# Fitting a Minibinder to an ArsR Family Regulator

How does a small protein cover an oily patch bordered by charges? This site on a bacterial ArsR family transcriptional regulator posed that problem: its leucines and phenylalanines invited burial, while neighboring lysines and a glutamate needed water or a polar partner.

The target sequence: MIEVLLGSKNAERVLIFLLSREEGYAREIASFYQTDLKSIQMQLDKFEKGGVLVSRLVGKTRPYMFNPRYPFLNELKSLLEKAFSFYPAKEQNELTLNRRRPRSKGKTL

The starting minibinder, 79 residues long: DDEDENQDDGLSDDTTTILAIPLLGAVLAAARRLLPGADEGTVMITAIRMAIASSRQRGFYKVARRLRRFLRFFKEELQ

Modelled complex:
């Protein structure tokens, strides 16, 4: 939706994913969108260097999240929420389903 | 479109993206107040136009160009 503003589809994807799920690491996001891992990593790095996102190493992964000290955080989130509201309902549901419970529900083992 | 393209503000593409976000976000509330009762699409178009003007006034010509391209795309998407 706002990929033209952000400079790429993957730039929008990383921000919308983090808006919906609060955190994520590069392989998780690339796997969700079934797209190139290196491209997703480049976008995460761009936004971290720009002060929009922060990350820290947690075991073998590096989760990213919005920087709570980013001066325009509320404005950015408002813009992303408005863009998200124009998404197809199916995509909105897929992005928000993980918030209810991690994907472990229904395991028989 | 093209006149903003001929003006250089020295910004990289990454910096242009990082600046375009807050410039647009900062004017969304003002656009809503100017257009009480308008639909979300109309409010967004107004906000993008305000951000273009602000970017040009500040000398951020690559930001203004990005926002003008976004305005064109957003209008087409609404139809």
């Amino acid at each position: 939706m706002i990929e033209v503003l952000l400079g790429s589809k993957n730039a929008e994807r990383v921000l919308i994913f983090l808006l919906s799920r609060e955190e994520g690491y590069a392989r998780e996001i690339a796997s969700f969108y079934q797209t190139d891992l290196k491209s997703i990593q480049m976008q995460l790095d761009k936004f971290e260097k720009g002060g929009v996102l922060v990350s820290r190493l947690v075991g073998k992964t590096r989760p990213y999240m919005f920087n709570p000290r980013y001066p325009f955080l509320n404005e950015l989130k408002s813009l992303l929420e408005k863009a998200f509201s124009f998404y197809p309902a199916k995509e909105q549901n897929e992005l928000t389903l993980n918030r209810r419970r991690p994907r472990s529900k229904g395991k028989t083992l | 479109d093209d006149e903003d393209e001929n003006q250089d503000d020295g910004l990289s593409d990454d910096t242009t993206t990082i600046l375009a976000i807050p410039l647009l976000g900062a004017v969304l509330a003002a656009a809503r107040r100017l257009l009480p009762g308008a639909d979300e699409g109309t409010v967004m178009i107004t906000a993008i136009r305000m951000a273009i003007a602000s970017s040009r006034q500040r000398g951020f010509y690559k930001v203004a160009r990005r926002l003008r391209r976004f305005l064109r795309f957003f209008k087409e998407e609404l139809q």

All structures and outcomes here came from computation, and none was measured experimentally. Each round mutated the working design, meaning the best binder so far.

## The helical face and its edges

Round 1, L28F+R66V+F74L, ranked far below the start. On binder helix 3, R66 had hydrogen-bonded to the backbone of target L5, and F74 had rested against target M1; L28, on helix 1, had no steady partner. Valine's side chain cannot make that hydrogen bond, but without a reliable model of the complex, no single mutation could be blamed.

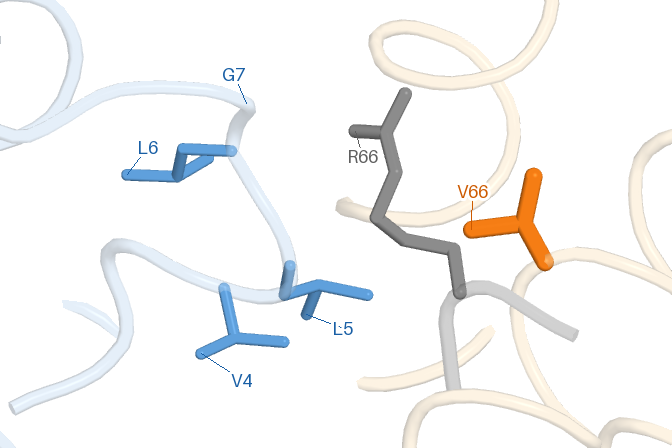
R66V beside target V4, L5, L6 and G7, with the old side chain gray, the new one orange and target residues blue. Each close-up shows one of several predicted models, with close polar atoms joined by dashes; the text goes by what most predictions agree on, which may be fewer bonds.

Round 2 tried E40L, which scored far below the working design. This helix 2 glutamate had only grazed target K82, and the variant could not be placed confidently. Losing a charge attraction may have mattered, though so faint a contact explained little.

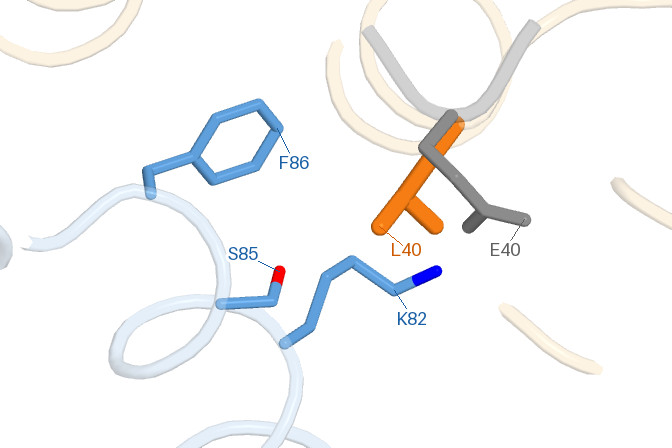
E40L, laid onto the earlier pose, near target K82, S85 and F86.

In round 3, A20I+I21F+E40A was predicted to bind far worse. Binder I21, on helix 1, had nestled against target L6 and L76, while A20 and E40 made only glancing contacts. The new arrangement was uncertain; crowding and lost charge were both plausible causes.

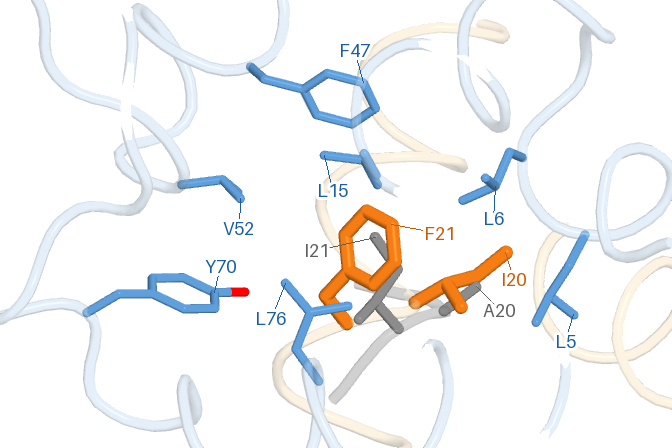
I21F and A20I among target L5, L6, F47, Y70 and L76.

R69K+F70R+F74R, in round 4, ranked far lower. Binder F70 and F74 had covered target M1, I2 and L5, with R69 skimming target V4. No dependable pose emerged, probably because charged arginines suited that greasy stretch poorly.

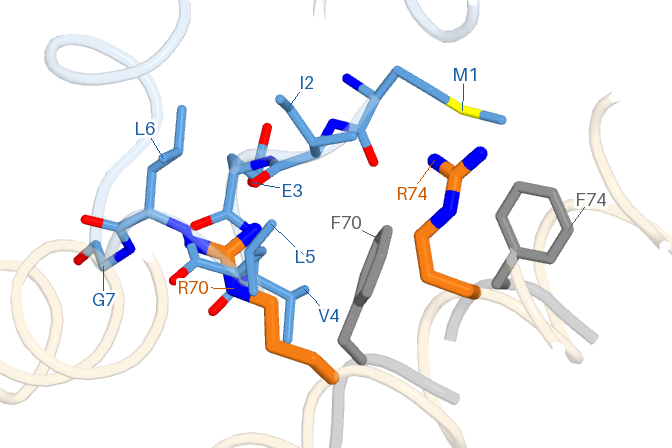
F70R and F74R, overlaid on the earlier pose, along target M1 through G7.

## Helix 1, from rim to core

Round 5 made D14E, and the design ranked far worse. Binder D14 had lain against target K46. Glutamate kept the charge yet left the binding geometry unresolved, suggesting that side-chain length mattered.

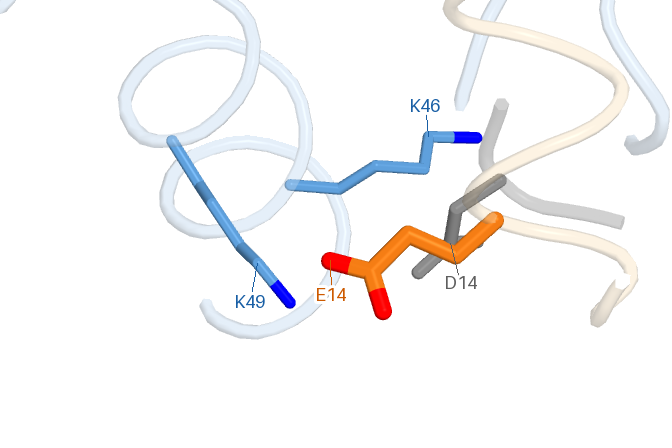
D14E near target K46 and K49.

D14L, in round 6, also scored far below the working design. Leucine offered target K46 no complementary charge, and again no trustworthy pose resulted. Together, these rounds suggested a need for a short acidic residue.

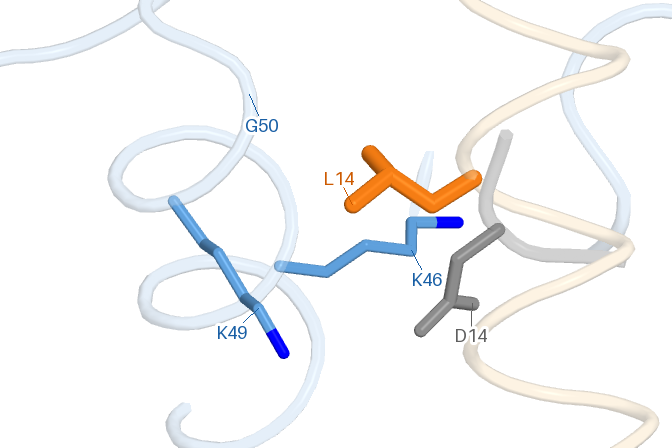
D14L near target K46, K49 and G50.

Round 7's I21E was predicted to bind far worse. The isoleucine had sat against target L6 and L76, where a carboxylate would presumably shed water without compensation. The model was too uncertain to show new contacts.

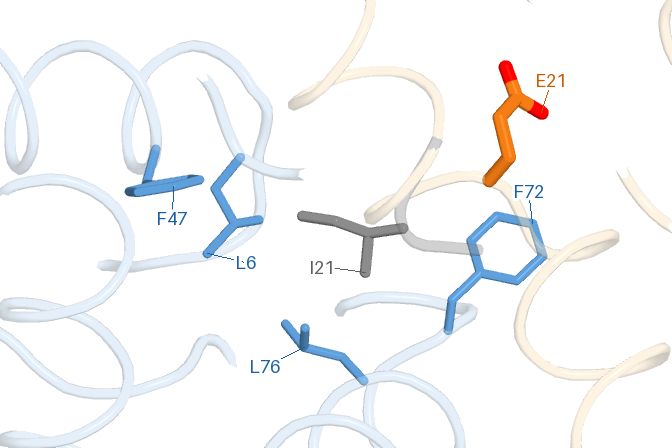
I21E, superimposed on the earlier pose, among target L6, F47, F72 and L76.

## Around the target's amino terminus

Round 8 introduced F73D, which ranked lower. On binder helix 3, F73 had leaned on target M1 and V4. The variant lacked a convincing placement, and aspartate was likely a poor neighbor for those nonpolar side chains.

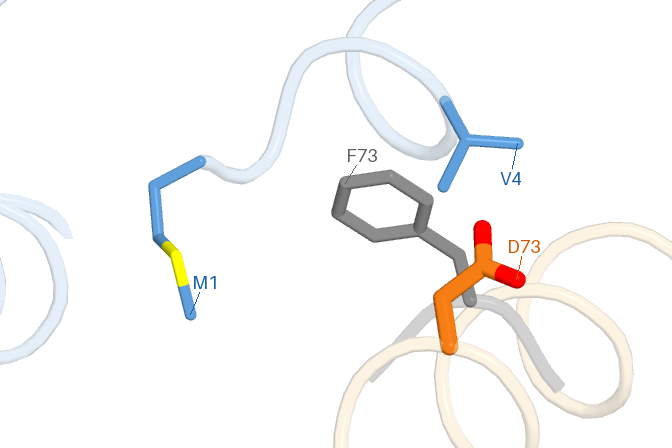
F73D beside target M1 and V4.

With A20E, round 9 ranked far lower. Binder A20 had just brushed target L5, so a longer, charged residue may have intruded on the hydrophobic interface, although its position could not be established.

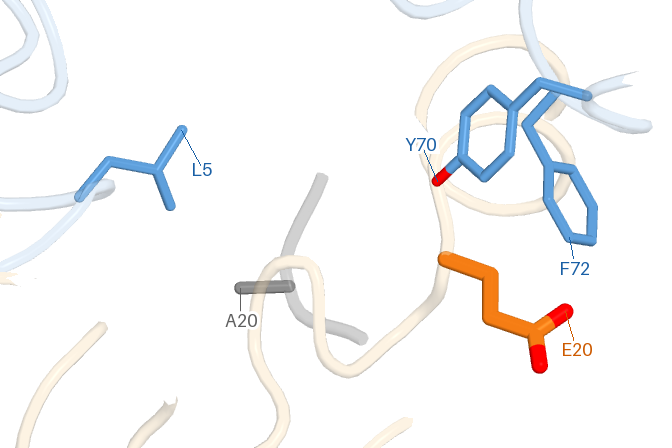
A20E, laid onto the earlier pose, with target L5, Y70 and F72.

Round 10 introduced F73A, which scored far above the start and became the working design. Alanine gave up target M1 and only grazed V4, but binder F70 now reached target M1, and binder L28 met target E75. The bulky ring had perhaps kept the helices from settling. Aspartate had removed that ring too, but presumably at the price of a misplaced charge.

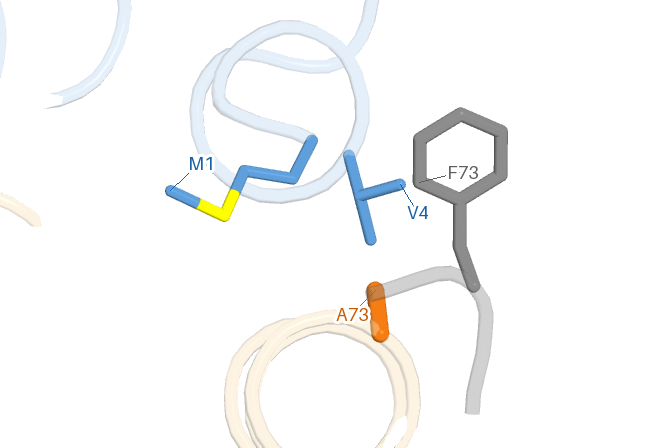
F73A beside target M1 and V4.

## The target's E75 to F86 helix and its surroundings

In round 11, G41D+L67H+E77A ranked higher and was carried forward. Binder position 41, on helix 2, went from having no steady partner to forming a salt bridge with target K82. On helix 3, H67 engaged target L5 more fully than leucine had, and A77 met target F86 where glutamate had met M1.

Elsewhere, binder I21, L28 and A29 gained target F47, L79 and F72, respectively, while binder P22 slipped away from F72. The salt bridge was an attractive explanation, but none of these mutations was tested alone.

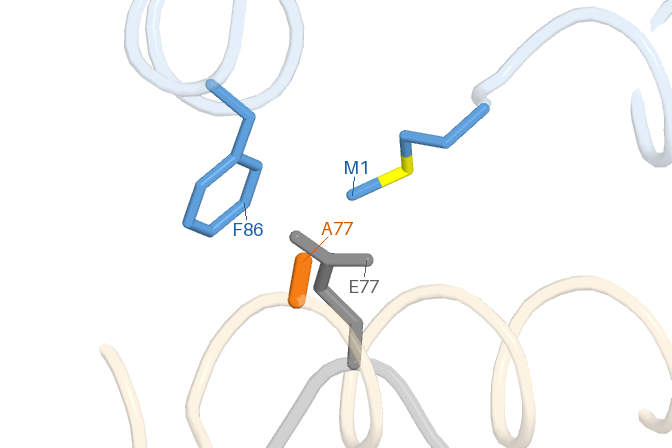
E77A with target M1 and F86.

Round 12, A29Y+F70W+F74K, was predicted to bind far worse than the working design. Binder A29 had fitted against target F72 and E75, binder F70 against target M1, I2, V4 and L5, and binder F74 against target M1 and K82. No reliable complex remained. Larger rings may have overfilled these spaces, and lysine may have repelled target K82.

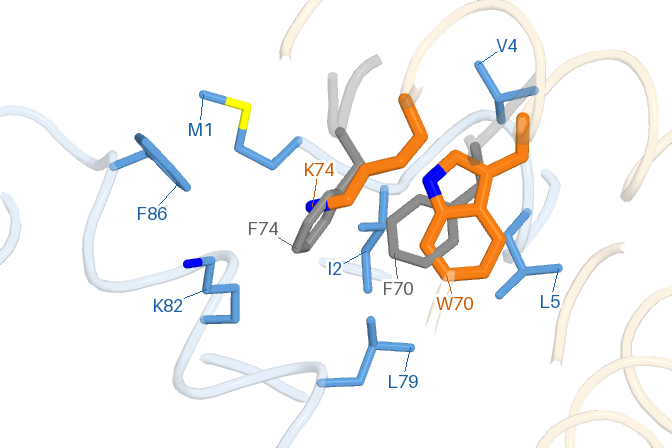
F70W and F74K near target M1, I2, V4, L5, K82 and F86.

V27A, in round 13, ranked better and joined the working design. Neither residue at this helix 1 position touched the target steadily. Binder L24 gained contact with target L5 as binder H67 lost it, hinting at repacking, but the contacts did not clearly explain the improvement.

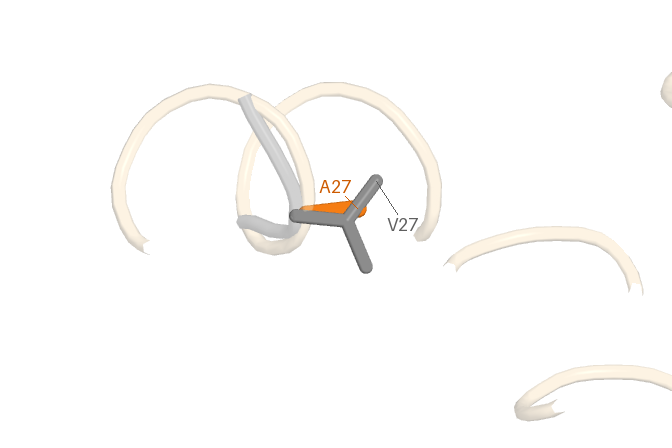
V27A, with no target residue close enough to be drawn.

## The patch around target L6

Round 14 combined I18M+I21L+P22L and scored about level with the working design, which stayed in place. Binder M18 kept target K46, F47 and G50; binder L21 kept target L6 but lost Y70 and L76; binder L22 pressed closer to target F72. Binder D14 lost its salt bridge to target K46, and binder T17 lost target F47. Gains and losses among these nonpolar swaps may have cancelled.

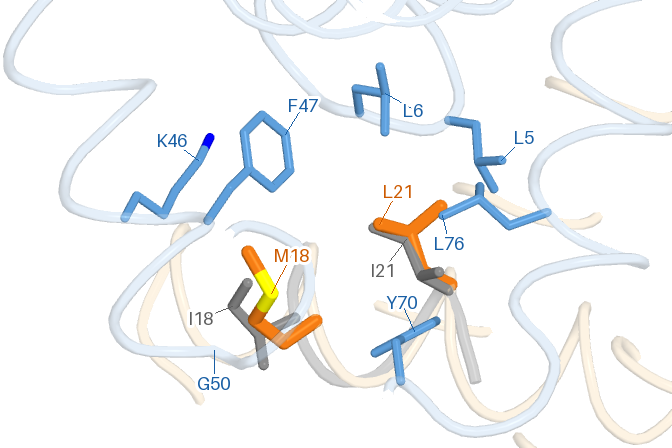
I21L and I18M among target L6, K46, F47, G50, Y70 and L76.

T17I+G25I+R69K ranked far worse in round 15. Binder T17 had hydrogen-bonded to the backbone of target L6; isoleucine touched L6 and G7 but had no hydroxyl to offer. Binder I25 made fuller contact than glycine, reaching target F72, E75 and L76, while binder K69, like arginine, only skimmed target V4. Binder R66 gained a backbone hydrogen bond to V4, but D14's salt bridge disappeared, as did contacts from binder I21 and A26. The additions apparently did not repay the losses.

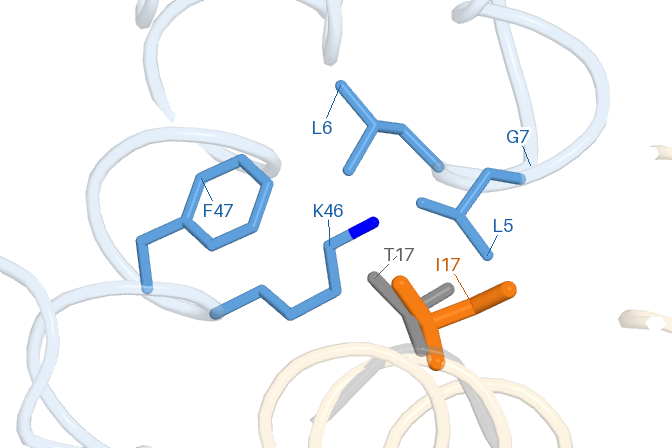
T17I beside target L5, L6, G7, K46 and F47.

Round 16, T17G+I21V+A29L, scored far below the working design. Glycine lost the hydrogen bond to target L6, valine kept target Y70 and L76 but no longer reached L6, and leucine kept target E75 but lost F72. Both replacements of binder T17 thus pointed to its hydroxyl, although neither was isolated.

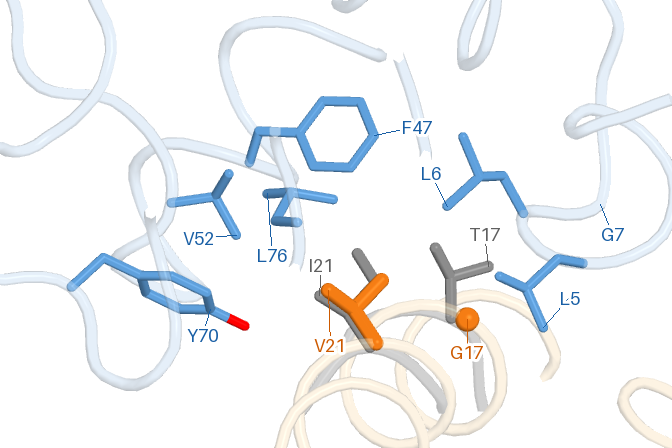
I21V and T17G among target L5, L6, F47, Y70 and L76.

## The whole interface

The best design came from round 13, carried V27A+G41D+L67H+F73A+E77A, and was predicted to bind far better than the start.

Its sequence: DDEDENQDDGLSDDTTTILAIPLLGAALAAARRLLPGADEDTVMITAIRMAIASSRQRGFYKVARRHRRFLRAFKEALQ

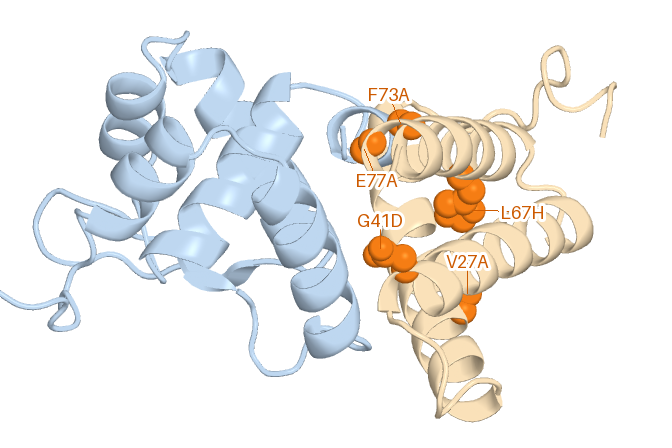
The final complex, with the target pale blue, the binder pale orange and side chains that differ from the start as orange spheres.

The predictions favored a nonpolar center: binder I18 against target F47, I21 against target L6 and L76, and L24, L28 and M44 around target L79, with binder phenylalanines 70 and 74 covering the target's amino terminus. Around that center, they favored polar partners: binder T17 and R66 for the backbone of target L6 and L5, and aspartates at binder positions 14 and 41 for target K46 and K82. Several of these preferences rested on modelled contacts or combined mutations only.

Single mutations gave the clearest guidance. On the binder, the predictions favored alanine at 27 and 73, keeping D14 and E40, and avoiding acidic side chains at 20, 21 and 73, where they would face the target's oily surface.